The target is the ribonuclease P protein component of Streptomyces bikiniensis.

Target sequence: MLPTENRLRRREDFATAVRRGRRAGRPLLVVHLRSGATDPHAPGESAPPTRAGFVVSKAVGGAVVRNQVKRRLRHLVCDRLSALPPGSLVVVRALPGAGDADHAQLARDLDAALQRLLGGGTR

Starting antibody Fv, numbered sequentially along each chain: VH: QVQLQQSGPRLVRPSQTLSLTCAISGDSITNTDVQWSWIRQSPSRGLEWLGRTFYSGKFYNYYAVSVKSRITVNPDTSRNQFTLQLNSVTPEDTALYYCARVDLLLGEGLYFDYWGQGTLVTVSS VL: QSALTQPASVSGSPGQSITISCTGTSSDVDFLNYASWYQQHPDKAPKVLLYDVSKRPSGVSSRFSGSKSGNTASLTISGLQAEDQADYHCSSDENTVYVVFGGGTKLTVL

Predicted complex (target, then binder):
């Protein structure tokens, strides 16, 4: 599961990722990424860890389905944390189709979104 | 070059089903980097997005709230086309109907880069 | 659902610049971060002019430019030409799912 230090919890941090980050939309999910959003606290300290947040609206399904989708997305992002720049804020939003998707479909969309945000060229 | 060719009847009676087809050339209905939409235009409401279909391992649909109970968008991979079905039509459904492609590859937001020629559908007795 | 407001009409003379506004509700300031603009001549389908506020697709003249300030997106047409006489529509999306269009603006070239 996603470690506590990698969990985005504050409403302000969600807003920062959405408003000041870049967006990649895929059929089943949207990724917002804000890289370099945190400052070092003292000389010699490493950047704070990347934090991830998840948004799963009622359009995805009932509470059981939403919790299942959120758990799957946390797992998928957890496996990809090392690919994200240090100090990043990332928000993954499930779209309504995510409620009917399997793991491979969500993973493919997540990887395509991250490839565009990290590798397709502009940071 | 991507082209969208529309077909279907132009007159539909109230309470019946409006059905239109959009044939795709120069692209594939299973292209995962785009989505396939229906949009209509009337003098009183302007442009109005109705819904779309798209492929990501299987087909999915998103529908506008205003028509969600009456609309179906059906892909047909064998003919490389997609259809609009709007049930229980009333005269307020009289409009110019367009199909259009949504780009997901170049933009961060949704935009419609290719449009069909339009089909004026009149709903009257 | 969000709404987009455009002026019903604007006019200008050949060679001048004009600006068409597209305003969302104050609660939706992020909504216009992804605004797109379409030109529609009579009896023709709309044609995309701009996406992501200010980006032009290949083949669209640099006379068309876009900007956003707060909750208002703007389309500017410089060096106005007779062929620019058309309807102009703004649009944006809600979380890449729902698409909203403005009411449209009729541009008259005098």
């Amino acid at each position: 599961m996603l470690p506590t230090e990698n969990r985005l919890r504050r409403r302000e941090d969600f807003a920062t990722a959405v408003r000041r980050g870049r967006r990649a939309g895929r059929p089943l999910l949207v990724v917002h990424l804000r890289s370099g959003a945190t400052d070092p606290h003292a000389p010699g300290e490493s950047a704070p860890p990347t934090r991830a947040g998840f948004v799963v609206s009622k359009a995805v399904g009932g509470a059981v389905v939403r919790n299942q989708v959120k758990r799957r997305l946390r797992h998928l992002v957890c496996d990809r944390l090392s690919a994200l720049p240090p100090g990043s804020l990332v928000v993954v939003r499930a779209l309504p189709g995510a409620g009917d998707a399997d793991h491979a479909q969500l993973a493919r969309d997540l990887d395509a979104a991250l490839q565009r945000l990290l590798g397709g060229g502009t940071r | 070059q991507v082209q969208l060719q529309q077909s279907g009847p132009r007159l539909v009676r109230p309470s019946q089903t409006l059905s239109l087809t959009c044939a795709i050339s120069g692209d594939s209905i299973t292209n995962t980097d785009v989505q396939w939409s229906w949009i209509r235009q009337s003098p009183s409401r302007g442009l109005e997005w109705l819904g779309r279909t798209f492929y990501s391992g299987k087909f999915y649909n998103y529908y506008a709230v205003s028509v969600k109970s009456r609309i179906t968008v059906n892909p047909d991979t064998s003919r490389n086309q997609f259809t609009l079905q709007l049930n229980s039509v009333t005269p307020e459904d009289t409009a110019l109907y367009y199909c259009a492609r949504v780009d997901l590859l170049l933009g961060e937001g949704l935009y419609f880069d290719y449009w069909g020629q339009g089909t004026l559908v009149t709903v009257s007795s | 659902q969000s709404a987009l407001t455009q002026p019903a009409s604007v006019s200008g003379s050949p060679g001048q610049s004009i600006t068409i506004s597209c305003t969302g509700t104050s609660s939706d300031v992020d909504f216009l971060n992804y605004a797109s603009w379409y030109q529609q001549h009579p009896d023709k389908a709309p044609k995309v002019l701009l996406y992501d506020v200010s980006k032009r697709p290949s083949g669209v003249s640099s006379r068309f430019s876009g900007s956003k300030s707060g909750n208002t997106a703007s389309l500017t047409i410089s060096g106005l030409q007779a062929e620019d006489q058309a309807d102009y529509h703004c649009s944006s999306d809600e979380n890449t799912v729902y698409v909203v269009f403005g009411g449209g603006t009729k541009l008259t070239v005098l």

All structures and binding changes described here are computational predictions, not experimental observations.

## Candidate 1: heavy 57

Tyrosine goes in place of heavy Gly57, a CDR-H2 residue that only grazes target Gln105 and Arg108. Computed binding holds level, so glycine stays. The ring lies against both residues and hydrogen-bonds to Arg108, but hydrogen bonds lost elsewhere may cancel the gain.

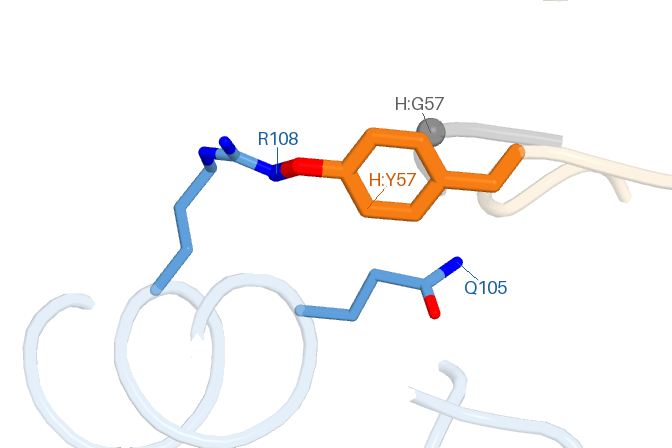
Tyrosine (orange) in place of heavy Gly57 (gray), with target Gln105 and Arg108 (blue). Throughout, dashed lines are the polar contacts of just the one model drawn; some don't hold up in repeat predictions, and the text doesn't count them.

## Candidate 2: heavy 32 and 105, light 33 and 35

Glutamate goes in place of heavy Thr32 and Leu105, whose backbones hydrogen-bond to target Arg26 and Arg116 respectively, and of light Asn33, which brushes target Arg19. Valine replaces light Ala35, which has no lasting contact. The prediction is essentially unchanged, and nothing is kept. Among the glutamates, only heavy Glu32 finds a salt bridge, with target Arg108.

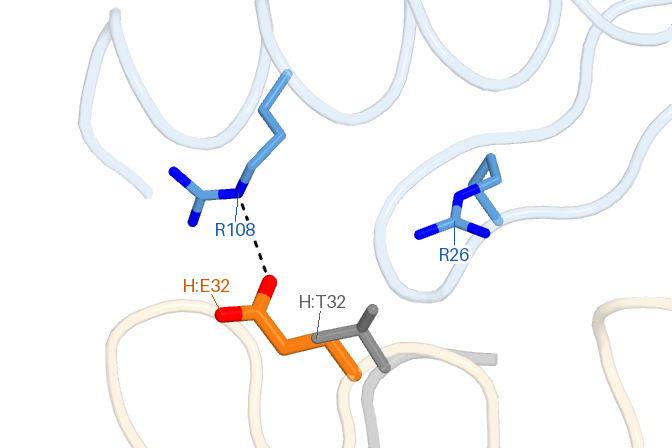
Glutamate in place of heavy Thr32, with target Arg26 and Arg108.

## Candidate 3: heavy 104

Valine goes in place of heavy Leu104 in CDR-H3, which rests on target Pro27 and hydrogen-bonds through its backbone to target Arg116. Computed binding goes down, and leucine stays. No reliable structure emerges, but valine may be too short for this spot.

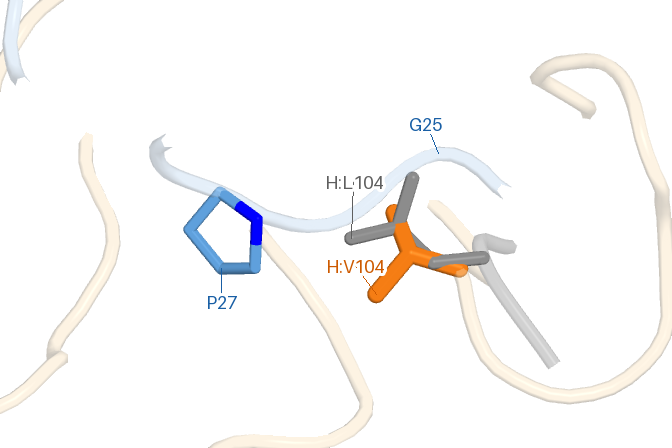
Valine in place of heavy Leu104, with target Gly25 and Pro27.

## Candidate 4: heavy 108

Proline goes in place of heavy Glu108, a CDR-H3 residue that forms a salt bridge with target Arg22 and hydrogen-bonds to target Arg23. The edit is predicted to weaken binding greatly and is dropped. The modelled complex is too uncertain to interpret, though proline's rigid backbone may suit this loop poorly.

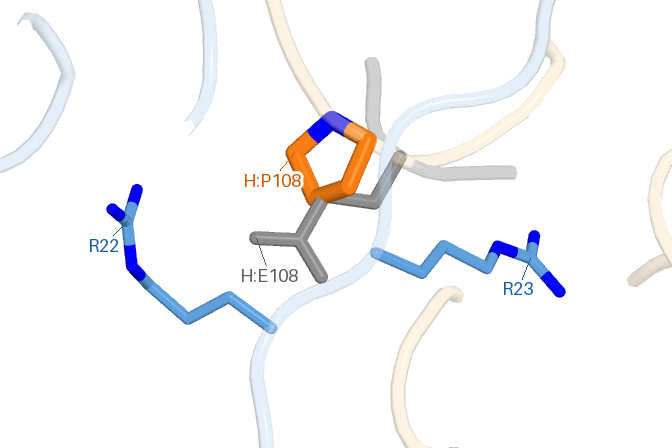
Proline in place of heavy Glu108, with target Arg22 and Arg23.

## Candidate 5: heavy 32 and 57, light 34 and 95

The heavy chain takes aspartate in place of Thr32, by target Arg26, and serine in place of Gly57, near target Arg108. The light chain takes glutamate in place of Tyr34 and aspartate in place of Asn95, which lie against target Arg23 and Arg93 respectively. The candidate comes out far behind in the prediction and is discarded. Without a dependable structure, the loss cannot be traced to any one edit.

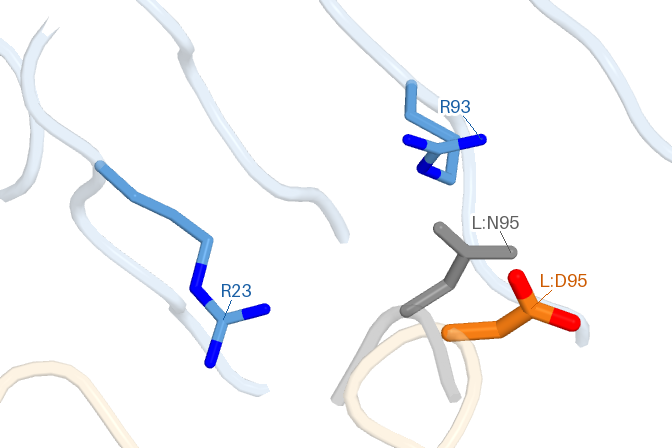
Aspartate in place of light Asn95, with target Arg23 and Arg93.

## Candidate 6: heavy 107

Glutamine goes in place of heavy Gly107 in CDR-H3, which skims target Arg116. Predicted binding is about the same, and glycine stays. Glutamine only brushes target Arg23 and Arg116, probably too lightly to matter.

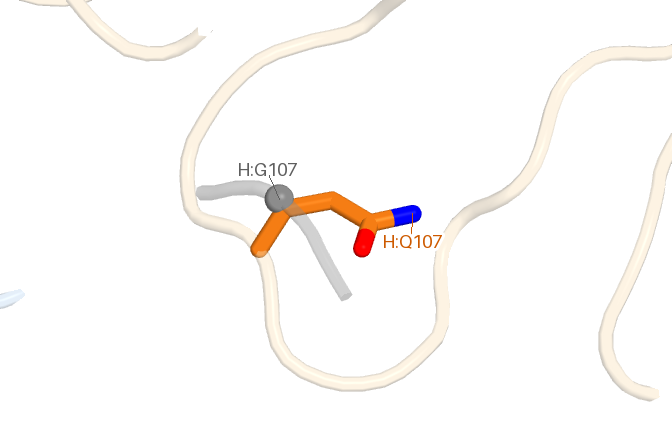
Glutamine in place of heavy Gly107, with no target residue near enough to draw.

## Candidate 7: heavy 104

Methionine goes in place of heavy Leu104, which contacts target Pro27 and Arg116. Computed binding holds steady, and the edit is not kept. Methionine leans on target Arg26 and preserves the backbone bond to Arg116. Given the valine result, side-chain reach seems to matter here.

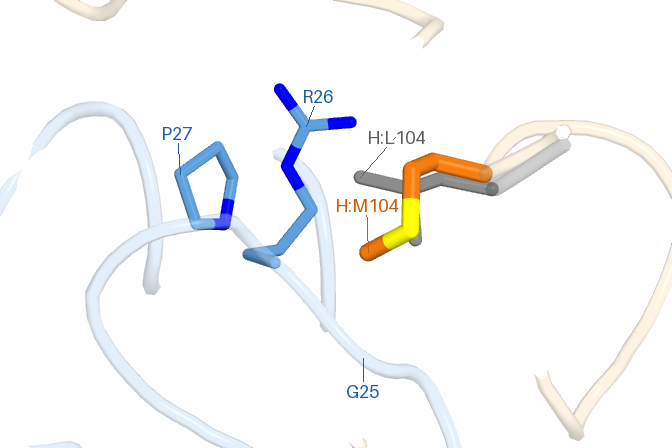
Methionine in place of heavy Leu104, with target Gly25, Arg26 and Pro27.

## Candidate 8: heavy 54

Methionine goes in place of heavy Phe54, which sits against target Pro27 from CDR-H2. Computed binding goes up sharply, and this becomes the working design. Methionine keeps the Pro27 contact, heavy Tyr60 joins it there, and heavy Tyr62 gains a hydrogen bond to the backbone of target Gly97. A flexible side chain may let these neighbors settle better, although some other contacts are lost.

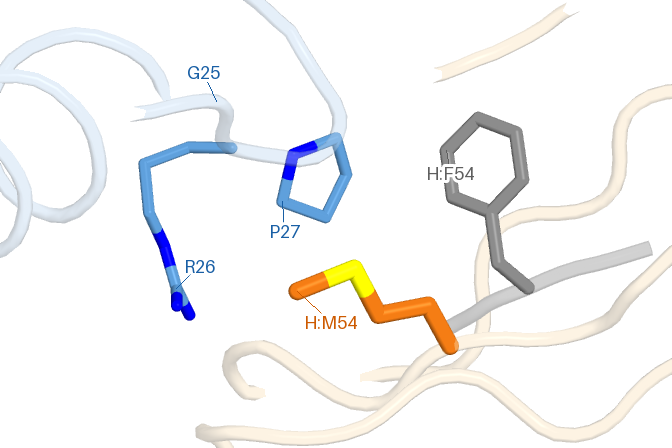
Methionine in place of heavy Phe54, with target Gly25, Arg26 and Pro27.

## Candidate 9: heavy 107

Tryptophan goes in place of heavy Gly107, whose backbone now hydrogen-bonds to target Arg116. The candidate comes out even in the prediction, so glycine remains. Tryptophan keeps that bond and reaches target Arg123, but contact with a possibly mobile chain end may be worth little.

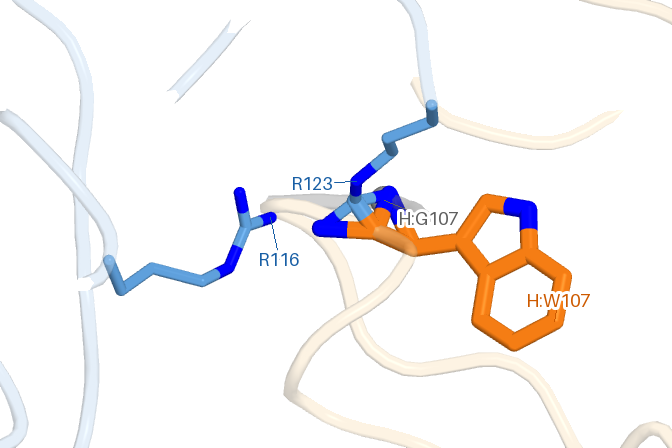
Tryptophan in place of heavy Gly107, with target Arg116 and Arg123.

## Candidate 10: heavy 108

Tryptophan goes in place of heavy Glu108, which now forms salt bridges with target Arg22 and Arg123 and hydrogen-bonds to target Arg23. The candidate is predicted to bind slightly more tightly and becomes the working design. The ring spreads over target Arg22, Arg116, Gly120 and Gly121, while the backbone still holds Arg23. This packing, with a new salt bridge from heavy Asp103 to target Arg123, plausibly makes up for the lost charge.

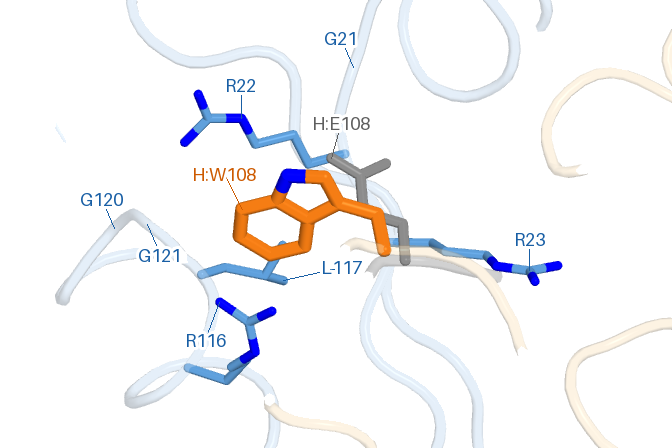
Tryptophan in place of heavy Glu108, with target Arg22, Arg23, Arg116, Gly120 and Gly121.

## Candidate 11: heavy 107 and 108, light 29 and 96

Glutamate goes in place of heavy Gly107, bonded to target Arg116, and of light Val29, at the edge of target Arg19. Tyrosine replaces heavy Trp108, which spans target Arg22 and Arg116, and aspartate replaces light Thr96, which covers target Arg23, Gly25 and Val30. Computed binding goes down steeply, and the set is dropped. Light Asp96 forms salt bridges with target Arg23 and Arg93, but heavy Tyr108 lacks tryptophan's reach to Arg116. Lost packing and the cost of burying charge may both contribute.

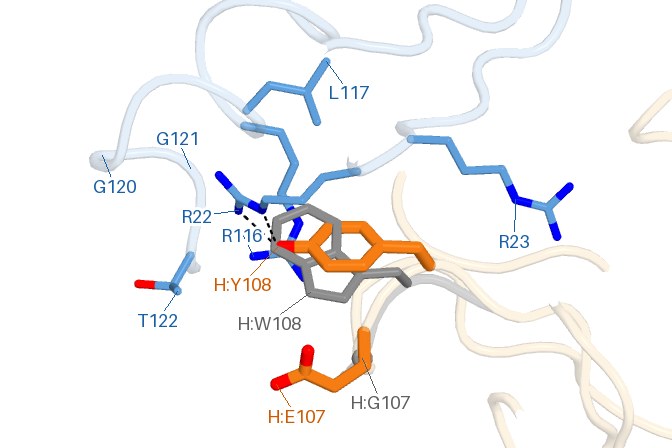
Tyrosine in place of heavy Trp108 and glutamate in place of heavy Gly107, with target Arg22, Arg23 and Arg116.

## Candidate 12: heavy 57 and 108, light 95 and 96

The heavy chain takes serine in place of Gly57, near target Arg108, and proline in place of Trp108, on target Arg22 and Arg116. The light chain takes aspartate in place of Asn95, bonded to target Arg93, and asparagine in place of Thr96, on target Arg23, Gly25 and Val30. The candidate is predicted to bind much more weakly and is set aside. Heavy Pro108 keeps the backbone bond to Arg23, and light Asp95 pairs with Arg93. Losing the tryptophan's broad surface and the Val30 contact may outweigh that.

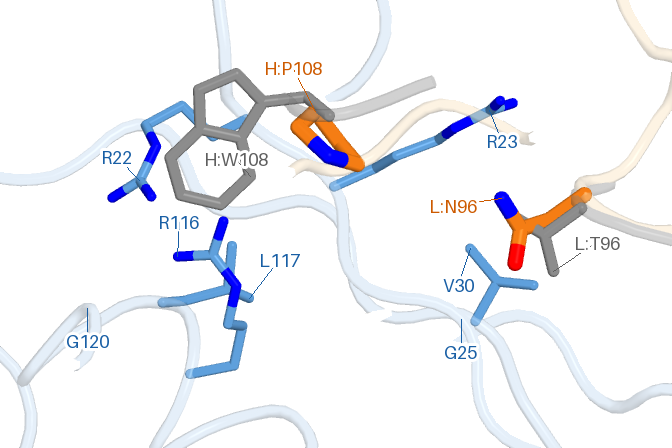
Proline in place of heavy Trp108 and asparagine in place of light Thr96, with target Arg22, Arg23, Val30 and Arg116.

## Candidate 13: heavy 107

Threonine goes in place of heavy Gly107, a backbone partner of target Arg116. It comes out slightly behind in the prediction, and glycine stays. The bond survives, but the loop trades contacts with target Arg123 for target Thr122, apparently a marginally poorer arrangement.

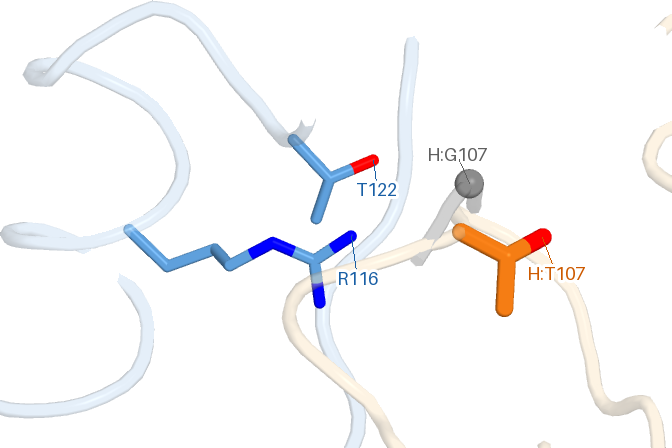
Threonine in place of heavy Gly107, with target Arg116 and Thr122.

## Candidate 14: light 96

Phenylalanine goes in place of light Thr96, the CDR-L3 residue over target Arg23, Gly25 and Val30. The edit is predicted to weaken binding greatly, so threonine stays. The ring touches the same residues, while heavy Tyr60 loses target Pro27 and heavy Tyr62 loses its bond to target Gly97. The added bulk may unsettle the heavy chain in this setting, though the contacts do not explain so large a drop.

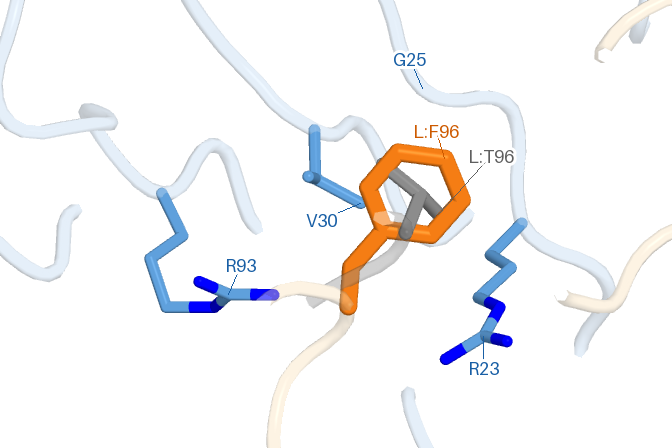
Phenylalanine in place of light Thr96, with target Arg23, Gly25, Val30 and Arg93.

## Candidate 15: heavy 54

Valine goes in place of heavy Met54, against target Pro27. Computed binding goes down, and methionine stays. Valine still touches Pro27, but the contacts that heavy Tyr60 and Tyr62 gain in candidate 8 disappear, suggesting that a short, branched side chain supports them less well.

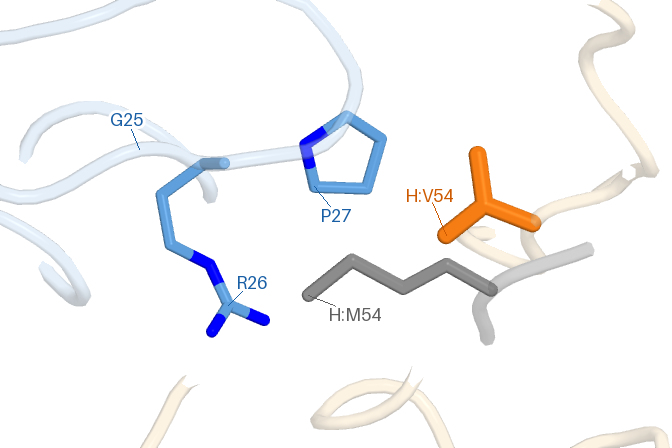
Valine in place of heavy Met54, with target Gly25, Arg26 and Pro27.

## Candidate 16: heavy 35 and 54, light 95 and 96

The heavy chain takes leucine in place of Gln35, a CDR-H1 residue without lasting target contact, and phenylalanine in place of Met54, on target Pro27. The light chain takes glutamate in place of Asn95, bonded to target Arg93, and phenylalanine in place of Thr96, on target Arg23, Gly25 and Val30. The candidate comes out slightly ahead in the prediction and becomes the working design.

The antibody shifts on the target. Heavy Leu35 meets Pro27, heavy Phe54 covers target Pro27 and Leu28, light Glu95 forms a salt bridge with Arg93, and light Phe96 extends to target Arg26. Each phenylalanine is far behind its alternative in the earlier single comparisons, so the shifted fit may be what accommodates them. No one edit can take the credit.

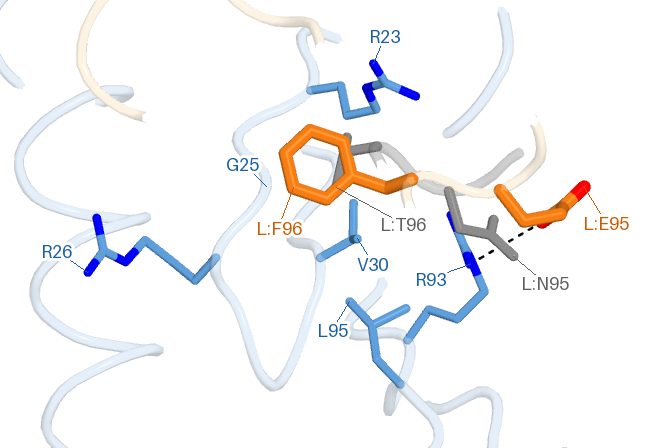
Phenylalanine in place of light Thr96 and glutamate in place of light Asn95, with target Arg23, Arg26, Val30 and Arg93.

## Candidate 17: heavy 35, 54, 56 and 60

Lysine goes in place of heavy Leu35 and tryptophan in place of heavy Phe54, both on target Pro27. Leucine replaces heavy Ser56, bonded to target Gln105, and glycine replaces heavy Tyr60, which contacts target Leu28, Gly97, Asp100 and Gln105. Computed binding goes far down, and none is kept. Heavy Trp54 and Leu56 add contacts, but heavy Gly60 holds none and heavy Lys35 hardly engages. Removing the tyrosine and bringing positive charge near target Arg26 are both plausible causes.

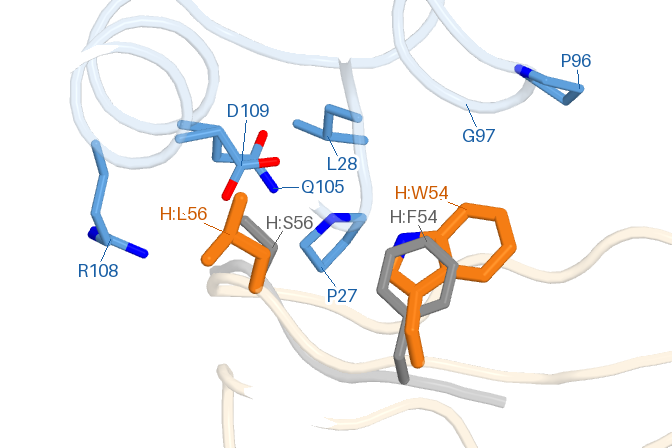
Leucine in place of heavy Ser56 and tryptophan in place of heavy Phe54, with target Pro27, Leu28, Pro96 and Gln105.

## Candidate 18: light 95

Asparagine goes in place of light Glu95, the salt-bridge partner of target Arg93. Predicted binding hardly moves, and glutamate stays. Only the backbone bond to Arg93 remains, suggesting that the salt bridge is dispensable or is offset by a new one between heavy Asp33 and target Arg108.

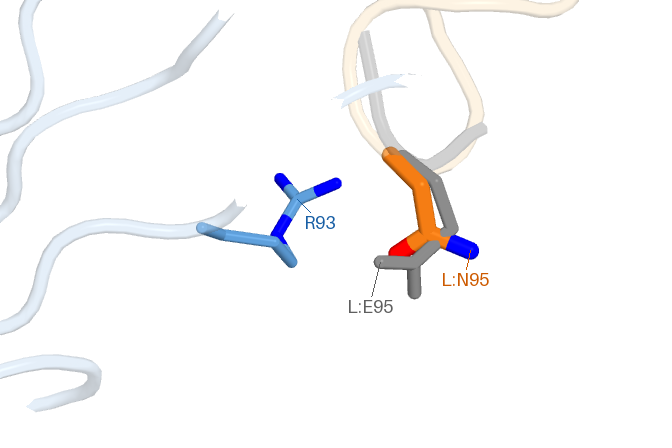
Asparagine in place of light Glu95, with target Arg93.

## Candidate 19: heavy 56, 105 and 108, light 95

Arginine goes in place of heavy Ser56, bonded to target Gln105. Glutamate replaces heavy Leu105 and Trp108, both touching target Arg116, and aspartate replaces light Glu95, paired with target Arg93. The candidate is predicted to bind more weakly and is dropped. Heavy Glu108 forms salt bridges with target Arg116 and Arg123, while light Asp95 forms none. Heavy Arg56 pairs with target Asp109 but sits close to target Arg26. That repulsion and the missing tryptophan may outweigh the new pairs.

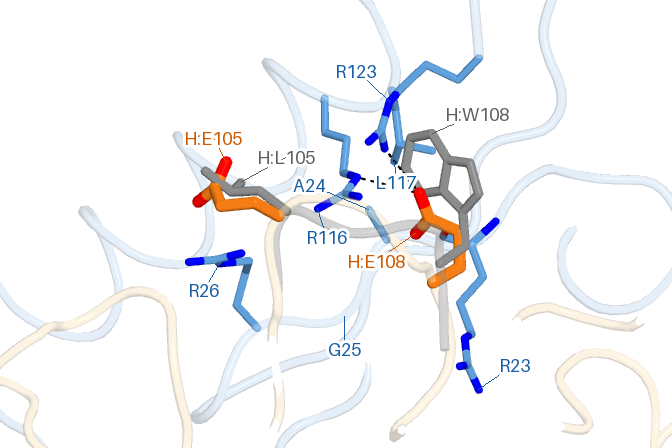
Glutamate in place of heavy Trp108 and Leu105, with target Arg23, Ala24, Arg116 and Arg123.

## The resulting design

Candidate 16 is the best overall. It comes out far ahead of the start in the prediction, with a confidently modelled interface. It carries heavy Leu35 and Trp108 and light Glu95 and Phe96, with heavy 54 back at the original phenylalanine.

Final sequence: VH: QVQLQQSGPRLVRPSQTLSLTCAISGDSITNTDVLWSWIRQSPSRGLEWLGRTFYSGKFYNYYAVSVKSRITVNPDTSRNQFTLQLNSVTPEDTALYYCARVDLLLGWGLYFDYWGQGTLVTVSS VL: QSALTQPASVSGSPGQSITISCTGTSSDVDFLNYASWYQQHPDKAPKVLLYDVSKRPSGVSSRFSGSKSGNTASLTISGLQAEDQADYHCSSDEEFVYVVFGGGTKLTVL

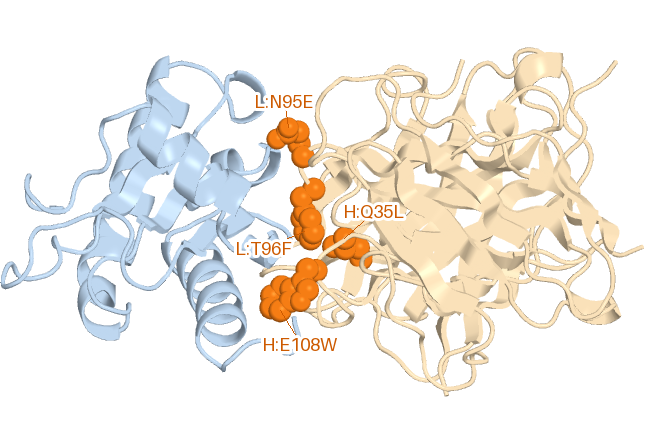
The final complex, with the target pale blue, the binder pale orange and side chains that differ from the start as orange spheres.

## What the predictions favor

Although the site is rich in arginine, the predictions favor close packing and backbone hydrogen bonds over added negative charge. Target Pro27 and Leu28 anchor a nonpolar and aromatic cluster of heavy Leu35, Phe54, Tyr60 and Leu104, with heavy Tyr62 bonding to the nearby target backbone. Heavy 104 suits leucine or methionine. Heavy 54 favors methionine as a single edit, and phenylalanine there or at light 96 comes out ahead only in the final combination.

In CDR-H3, the backbone holds target Arg116 and Arg23. Tryptophan is slightly preferred to glutamate at heavy 108, and nothing tried improves on glycine at heavy 107. Light Tyr34 and Asp93 also engage target Arg23, while light 95 can meet target Arg93 with glutamate or asparagine.

The predictions argue against valine at heavy 54 or 104, proline at heavy 108, and phenylalanine alone at light 96. Less directly, the combined edits discourage removing light Tyr34 or heavy Tyr60, placing positive charge near target Arg26, and adding several acidic residues at once.